# Fitting an antibody to a charged helical surface

How does an antibody grip a helix whose surface is mostly charged and polar? Such side chains are already well served by water, so a binder has to replace the hydrogen bonds it displaces and make use of what little nonpolar surface is exposed. That was the problem posed by our target, a DUF465 domain-containing protein from Acidobacteriota.

The target sequence: MDLVDVTQRLVGLRQEIRDLQDMNSQYQDRDSHSQTDKSSLEQRRLRLVQIKDELADMKRRQARHWKG

The starting antibody Fv: VH: QVQLQQSGPEDVKPGASVKISCKASGYSSGYGSFAWNWVKQSPGKGLEWLAHIYYSGTALYNPSLKSRATLTVDKSSSTVYLELRSLTSEDSSVYYCARIGPEYEGRAMAYWGQGTTVTVSS VL: DIVMTQTPSSLPVSLGDQASISCRSSQSLLDSDGNNFLEWYLQKPGQSPKLLIYKASNRASGVPDRFSGSGSGTDFTLKISRVEAEDLGIYYCFQDMSSPRTFGAGTKLELK

In silico complex, binder last:
């Protein structure tokens, strides 16, 4: 994965974070929640963790790439 | 150049389901950054955003779909599917898929399919 | 839902005219990074929509420089400095700030 691909991946992950956060904010604004809503919230929380892990891994890969 | 090819027109009865495909061809940069939208246009009317799906499978749906829709991504074929269930005459429309262009620093719908006409008639 | 209000609904022009289309959102489209999540699309008769402007003011690839977008927050404008026949069709603004994403009702640019 070259630098251009990593950069575009980071932009995409940041956009997904914004969508997930927006959906979580709308969830918190509702007075009541269905089981589907609760399950979707849990899936979004797990996805946010996955994104954080991927971002950390990309930092490590970029550091190794520049060192050679 | 990226091209989106949608599946052909559907003529179905009320209560049926349809599954529309949208296949991307051509090389595109932005490895793993792709996302797709579905947009509805009823005859003589404007555009309505229906849904968005990330390459990861994270999906957002317009509440107007009333939980009748499911988006999926087949990563191996670069194909996105929209399944619509429990169709009524109000679902008779042209359905467009559109993929984002990661080069535009966001979620702008840079690439559009040709549209799929769905006709629901009793 | 963020409501997108376009004016006018129909804009009759002569070729070579300047044209201006307004889009107003019910909530701010400006994020914490200073980006406006507002896009403009053109749908010509019998065609799929085509991206013209992203982030309120940036032209997409291949869009002529006679198209310009401006505005911030809740008020946005698309301008065409010299209308050509290929510019005729329906223009939509679109907010990509929050779900559900929403289009304006459209502005039909047509010959008078």
């Amino acid at each position: 994965m070259d630098l251009v691909d990593v950069t575009q991946r980071l932009v995409g992950l940041r956009q997904e974070i914004r969508d997930l956060q927006d959906m979580n904010s709308q969830y918190q604004d509702r007075d009541s929640h269905s089981q589907t809503d609760k399950s979707s919230l849990e899936q979004r929380r797990l996805r946010l963790v996955q994104i954080k892990d991927e971002l950390a891994d990309m930092k490590r890969r970029q550091a190794r790439h520049w060192k050679g | 150049q990226v091209q989106l090819q949608q599946s052909g027109p559907e003529d179905v009865k009320p209560g049926a389901s349809v599954k529309i495909s949208c296949k991307a061809s051509g090389y595109s940069s932005g490895y793993g950054s792709f996302a797709w939208n579905w947009v509805k246009q009823s005859p003589g009317k404007g555009l309505e955003w229906l849904a968005h799906i990330y390459y990861s499978g994270t999906a957002l749906y317009n509440p107007s779909l009333k939980s009748r829709a499911t988006l999926t991504v087949d990563k191996s074929s670069s194909t996105v599917y929209l399944e619509l269930r429990s169709l009524t005459s109000e679902d008779s429309s042209v359905y467009y898929c559109a993929r984002i262009g990661p080069e535009y620093e966001g979620r702008a719908m840079a690439y559009w399919g040709q549209g799929t006409t769905v006709t629901v008639s009793s | 839902d963020i409501v997108m209000t376009q004016t006018p609904s129909s804009l009759p022009v002569s070729l070579g005219d300047q044209a201006s289309i307004s889009c107003r959102s019910s909530q701010s489209l400006l994020d914490s990074d200073g980006n406006n999540f507002l896009e403009w699309y053109l749908q010509k008769p019998g065609q799929s929509p085509k991206l013209l402007i992203y982030k309120a003011s940036n032209r997409a690839s291949g869009v002529p420089d006679r198209f310009s977008g401006s505005g911030s927050g809740t008020d946005f404008t698309l301008k065409i400095s010299r209308v050509e026949a290929e510019d005729l069709g329906i223009y939509y603004c679109f907010q990509d700030m929050s779900s559900p994403r929403t289009f304006g009702a459209g502005t039909k640019l047509e010959l008078k």

All structures and binding outcomes here came from computation, with nothing measured. Numbering runs sequentially along each chain. Antibody residues are labelled heavy or light, and all others belong to the target.

At the start, heavy Tyr54 lay across Gln15, Glu16 and Asp19, while heavy Arg107 and light Arg101 formed salt bridges with Asp19. Each variant was compared with its parent sequence, the best design up to that point.

## Heavy histidine 52 to arginine and leucine 60 to phenylalanine

The predicted verdict on this pair was a severely impaired binder. Heavy His52 had made no steady contact, and heavy Leu60 had rested on Asp19 and Met23. The variant had no reliable pose, so the contacts offered no explanation.

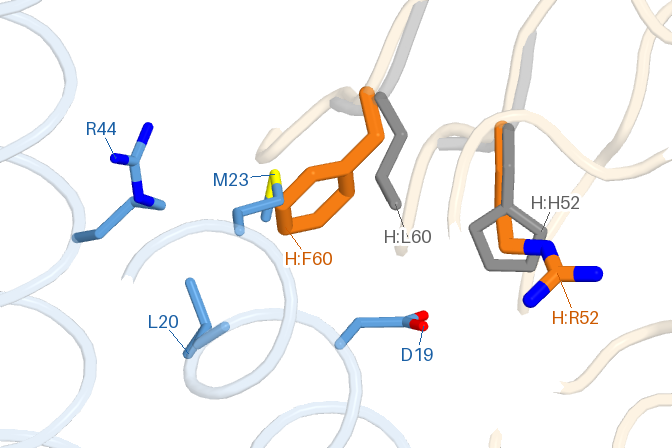
Heavy leucine 60 to phenylalanine and histidine 52 to arginine, overlaid on the parent pose near Asp19, Leu20 and Met23, with old side chains gray, new ones orange and target residues blue. These views use one predicted model apiece and draw its polar contacts as dashes; only those that persist from model to model count as bonds in the text.

## Heavy tyrosine 31 to tryptophan, serine 33 to tyrosine and tyrosine 54 to valine

With these mutations, the binder was predicted to hold the target far less firmly, and its placement became uncertain. Heavy Tyr31 had covered Met1 and Asp5, and heavy Ser33 had hydrogen-bonded to the Arg9 backbone. Valine could not reproduce heavy Tyr54's hydrogen bonds to Asp19 and the Gln15 backbone, one possible cause.

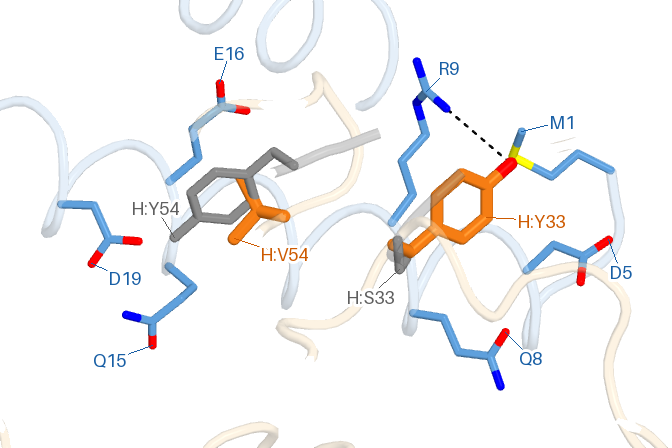
Heavy serine 33 to tyrosine and tyrosine 54 to valine near Arg9, Gln15 and Asp19.

## Heavy leucine 60 to phenylalanine; light aspartate 96 to asparagine

Swapped into the parent sequence, these changes boosted predicted binding, and both were kept. Heavy Phe60 reached Leu20 as well as Asp19 and Met23, plausibly covering this nonpolar patch more fully. Light 96 made no steady contact before or after. Elsewhere, heavy His52 gained a hydrogen bond to Asp19 as heavy Arg107 lost its salt bridge there.

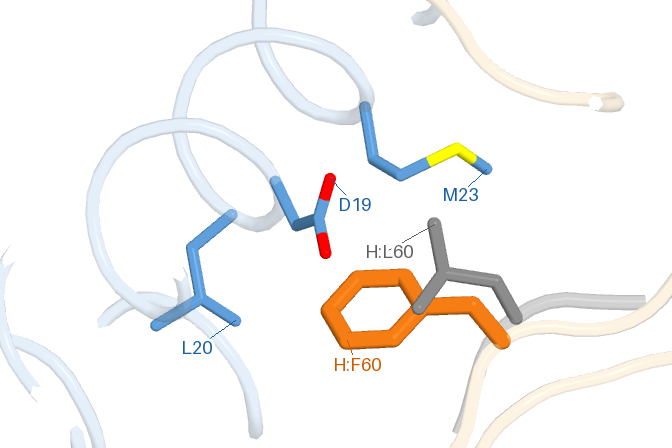
Heavy leucine 60 to phenylalanine beside Asp19, Leu20 and Met23.

## Heavy glycine 32 to methionine, phenylalanine 34 to asparagine and tyrosine 54 to methionine

With these in place, the model fell far short of its parent. Heavy Met54 still lay against Gln15 and Glu16 but lacked the tyrosine's hydrogen bonds. Heavy Asn34 gave up the ring's contact with Gln8 and Gly12, and heavy Met32 found no partner. Either loss could have mattered.

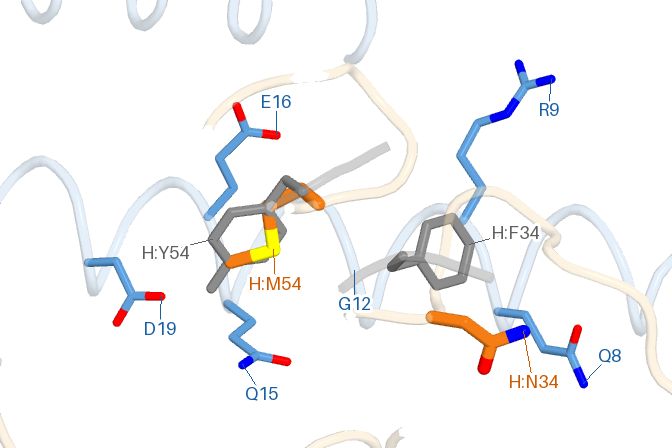
Heavy tyrosine 54 to methionine and phenylalanine 34 to asparagine near Gln8, Gly12, Gln15 and Asp19.

## Heavy tyrosine 31 to tryptophan and threonine 58 to methionine

Introducing this pair raised predicted affinity, making it the new parent sequence. In CDR-H2, heavy Met58 traded threonine's hydrogen bond to Glu16 for packing against Arg44 and Arg47, whose carbon stems can suit a flexible nonpolar neighbor. Heavy Trp31 only grazed Gln8, where tyrosine had covered Met1, Asp5 and Arg9. The methionine seemed the likelier contributor, though it was not tested alone.

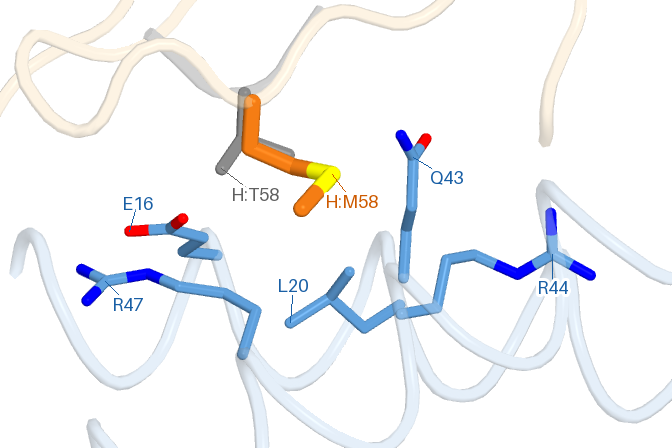
Heavy threonine 58 to methionine among Glu16, Leu20, Arg44 and Arg47.

## Heavy phenylalanine 60 to arginine and proline 102 to lysine; light serine 98 to lysine

Under these mutations, computed affinity dropped sharply, and no dependable pose emerged. Positive charges replaced the ring on Leu20 and Met23, the proline against Gln8, and the serine hydrogen-bonded to Asp22 and Gln26. Burying any of them might have been costly.

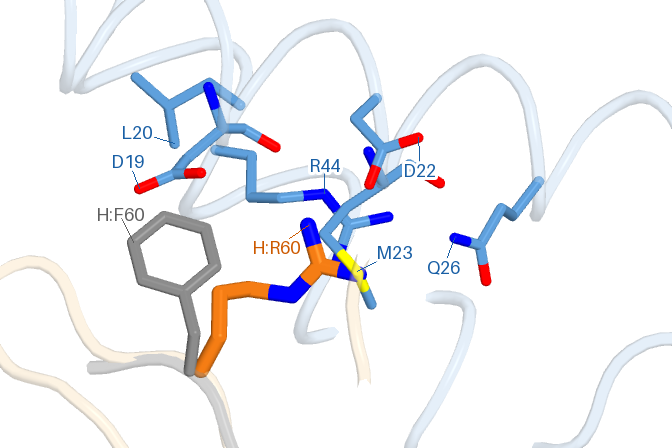
Heavy phenylalanine 60 to arginine, overlaid on the parent pose near Asp19, Leu20 and Met23.

## Heavy histidine 52 to arginine; light phenylalanine 37 to leucine and arginine 101 to lysine

Here the predicted verdict was an improved binder, and all three mutations were carried forward. Heavy Arg52 turned a hydrogen bond with Asp19 into a salt bridge. Light Lys101 kept its own bridge to Asp19, despite sitting near the like-charged Arg18. Light Leu37 settled against Arg18, which the phenylalanine had only brushed.

Heavy Arg52 and Phe60 had fared badly together in the first variant, so their effect apparently depended on the surrounding sequence.

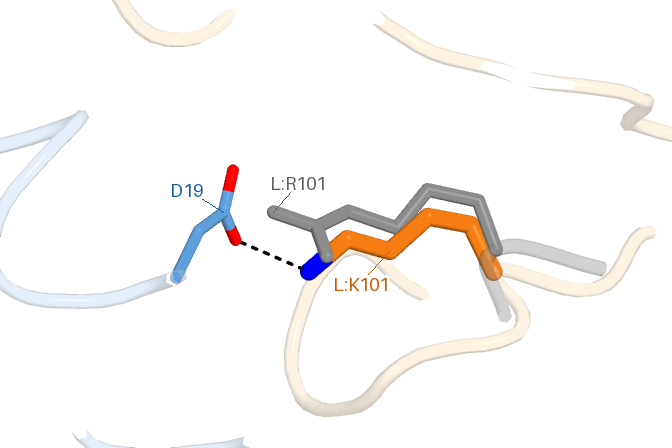
Light arginine 101 to lysine beside Asp19.

## Heavy tryptophan 31 to tyrosine, methionine 58 to threonine and phenylalanine 60 to lysine

With this trio, the binder was expected to grip much more weakly, and it could not be placed reliably. Heavy Trp31 had by now rested on Arg9. Heavy Met58 and Phe60 had both covered Leu20, so making them polar probably left that patch poorly matched.

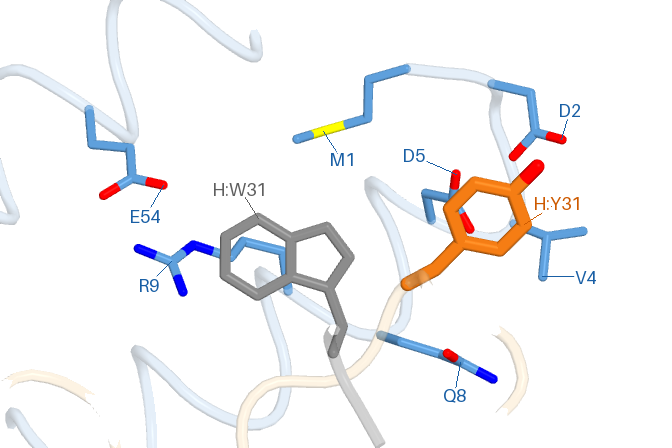
Heavy tryptophan 31 to tyrosine, overlaid on the parent pose near Met1, Asp5 and Arg9.

## Heavy tyrosine 54 to leucine and arginine 107 to lysine; light asparagine 96 to tyrosine

Swapped into the parent, these changes badly impaired predicted binding and left the pose unresolved. Heavy Arg107 and light Asn96 had only skimmed Gln15 and Arg18, respectively. Suspicion therefore fell on heavy 54, where leucine offered neither ring nor hydroxyl.

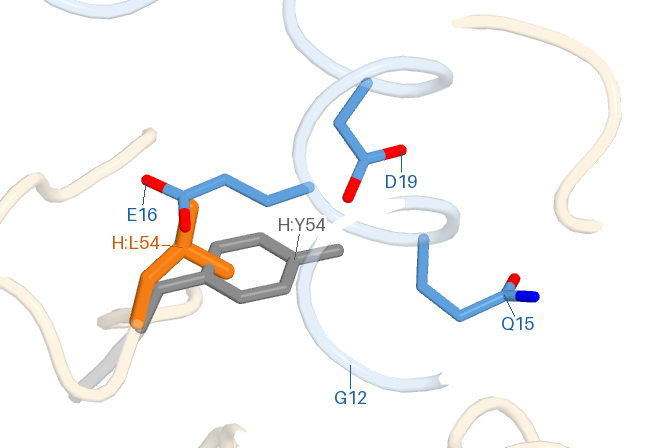
Heavy tyrosine 54 to leucine, overlaid on the parent pose near Gln15, Glu16 and Asp19.

## Heavy phenylalanine 60 to methionine; light aspartate 31 to asparagine

With both in place, the binder underperformed its parent in the prediction. Heavy Met60 kept Asp19 and Met23 but missed Leu20, as leucine had, suggesting that the ring's breadth mattered. Light 31 remained at the fringe of Arg18, and heavy Phe34 slipped off Val11 and Gly12.

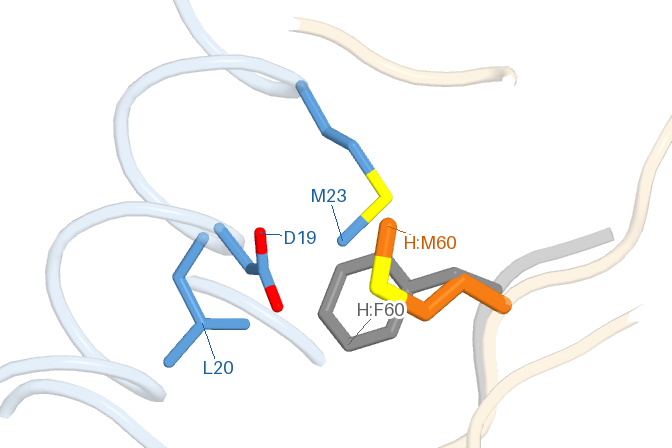
Heavy phenylalanine 60 to methionine beside Asp19, Leu20 and Met23.

## Heavy tyrosine 54 to asparagine, phenylalanine 60 to arginine and glycine 106 to alanine

Introducing these mutations greatly lowered predicted affinity, with no trustworthy pose. Heavy Gly106 had made only glancing contact with Val11 and Gln15. The other mutations removed both aromatic rings flanking Asp19, whose packing polar side chains probably could not replace.

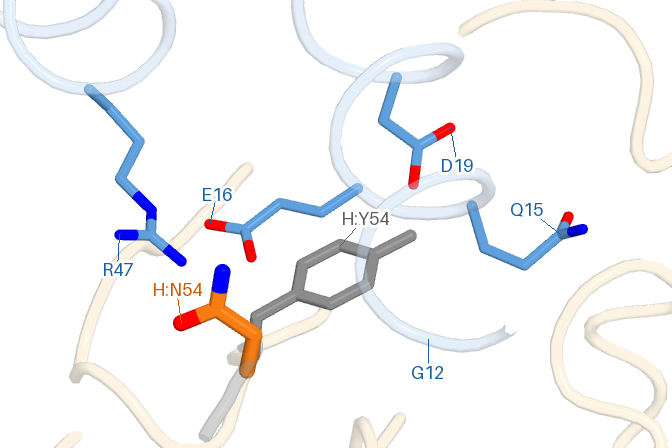
Heavy tyrosine 54 to asparagine, overlaid on the parent pose near Gln15, Glu16 and Asp19.

## Heavy glutamate 105 to methionine; light methionine 97 to aspartate and serine 99 to asparagine

Under these changes, expected affinity went down. Light Asn99 added hydrogen bonds to Asp19 and Asp22, but light Asp97 lost methionine's packing and backbone hydrogen bond with Arg18. Heavy 105 lost its faint contact with Val11 and Gln15. The pose shifted, pulling heavy Trp31 off Arg9 and heavy Met58 off Arg44, and the new bonds apparently did not compensate.

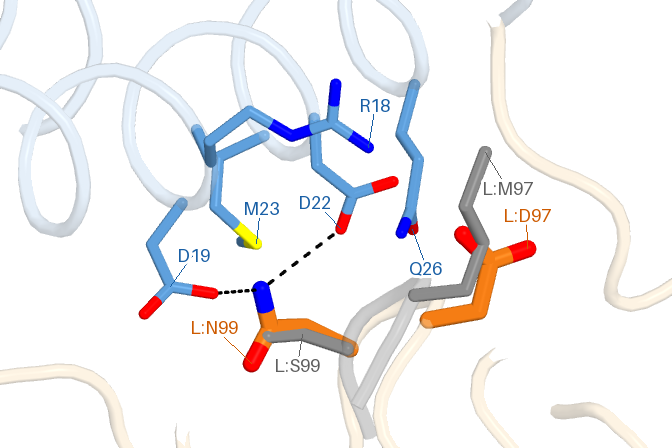
Light serine 99 to asparagine and methionine 97 to aspartate near Arg18, Asp19 and Asp22.

## Heavy arginine 107 to tyrosine; light asparagine 96 to tyrosine and serine 99 to arginine

The computed verdict was an impaired binder, which the contacts did not readily explain. Heavy Tyr107 gained packing and a hydrogen bond with Asp19. Light Arg99 kept the backbone bonds to Asp22 and Gln26 and reached Met23, while light 96 stayed marginal. Only heavy Phe34's contact with Val11 was clearly lost.

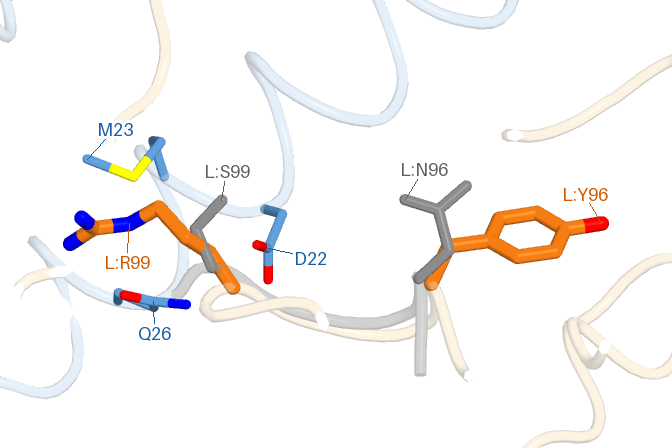
Light serine 99 to arginine and asparagine 96 to tyrosine, shown with Asp22, Met23 and Gln26.

## Light leucine 37 to tyrosine and serine 99 to alanine

With this pair, the binder was predicted to hold the target about as firmly, so the parent was retained. Light Tyr37 added a hydrogen bond to its packing on Arg18, though heavy Trp31 left Arg9. Light Ala99 kept the bonds to Asp22 and Gln26, which came from the backbone and needed no hydroxyl.

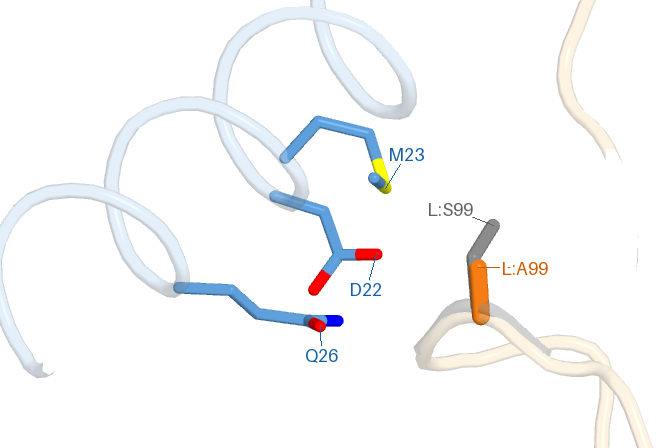
Light serine 99 to alanine beside Asp22, Met23 and Gln26.

## Heavy phenylalanine 60 to histidine; light leucine 37 to methionine and serine 98 to arginine

Swapped in together, these severely weakened modelled binding. The smaller, more polar heavy His60 only grazed Asp19, Leu20 and Met23, and light Met37 loosened on Arg18. Light Arg98 reached Asp29 with a salt bridge but forfeited serine's hydrogen bonds to Asp22 and Gln26. Heavy Phe34 also lost its packing.

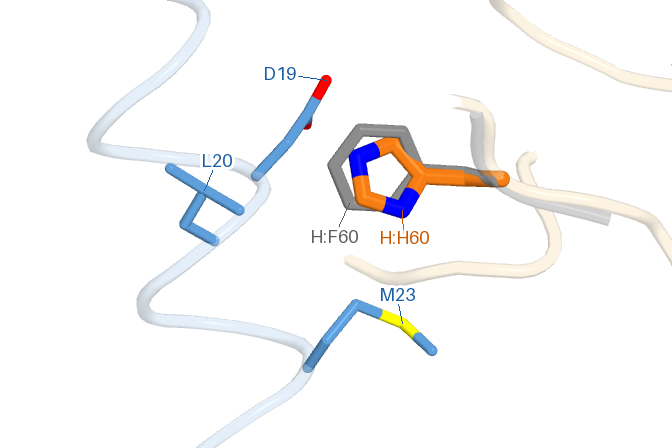
Heavy phenylalanine 60 to histidine beside Asp19, Leu20 and Met23.

## Heavy tryptophan 31 to tyrosine and arginine 107 to glycine

With these in place, the binder roughly matched its parent in the prediction, and the parent stood. Heavy Tyr31 kept contact with Arg9 and added Met1, while heavy Gly107 bonded to Gln15 through its backbone. Heavy Phe34 came away from Gln8, Val11 and Gly12, perhaps offsetting those gains.

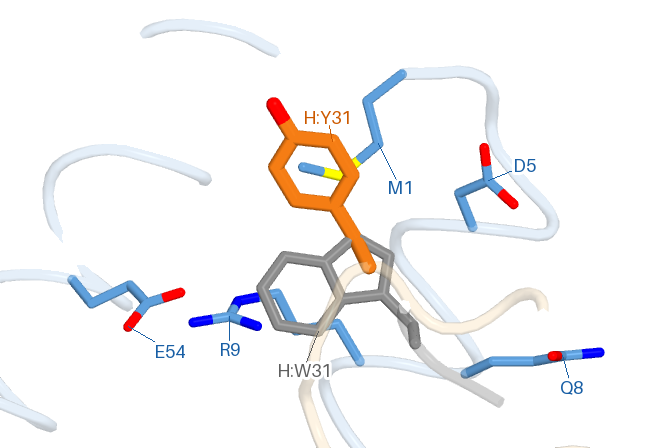
Heavy tryptophan 31 to tyrosine near Met1, Asp5 and Arg9.

## What this target asks of a binder

The best design was the seventh variant, with a confidently modelled interface and far better predicted binding than the start. It carried heavy Trp31, Arg52, Met58 and Phe60, and light Leu37, Asn96 and Lys101.

Its sequence: VH: QVQLQQSGPEDVKPGASVKISCKASGYSSGWGSFAWNWVKQSPGKGLEWLARIYYSGMAFYNPSLKSRATLTVDKSSSTVYLELRSLTSEDSSVYYCARIGPEYEGRAMAYWGQGTTVTVSS VL: DIVMTQTPSSLPVSLGDQASISCRSSQSLLDSDGNNLLEWYLQKPGQSPKLLIYKASNRASGVPDRFSGSGSGTDFTLKISRVEAEDLGIYYCFQNMSSPKTFGAGTKLELK

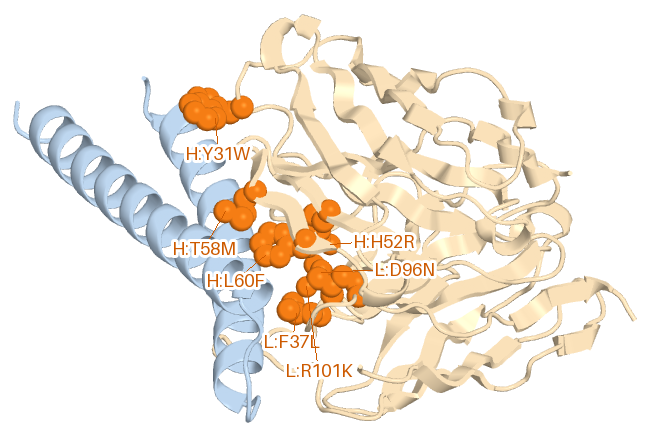
The final complex, with the target pale blue, the binder pale orange and side chains that differ from the start as orange spheres.

Because mutations always came in groups, the lessons for single positions remain inferences. The predictions favored a core built on CDR-H2: tyrosine at heavy 54 to pack and hydrogen-bond around Gln15 and Asp19, phenylalanine at heavy 60 over Leu20 and Met23, and methionine at heavy 58 reaching Arg44 and Arg47. They also favored positive partners for Asp19 at heavy 52 and light 101.

Around that core, the preferred models had heavy Phe34 against Gln8, Val11 and Gly12, light Leu37 and Met97 against Arg18, and a small hydrogen-bonding serine at light 98 facing Asp22 and Gln26. Heavy 31 accepted tyrosine or tryptophan, heavy 107 tolerated glycine, and light 99 tolerated alanine.

The predictions argued against replacing heavy Tyr54, putting polar or charged side chains at heavy 60, placing long cations at light 98, and buying extra polar contacts at the expense of existing packing.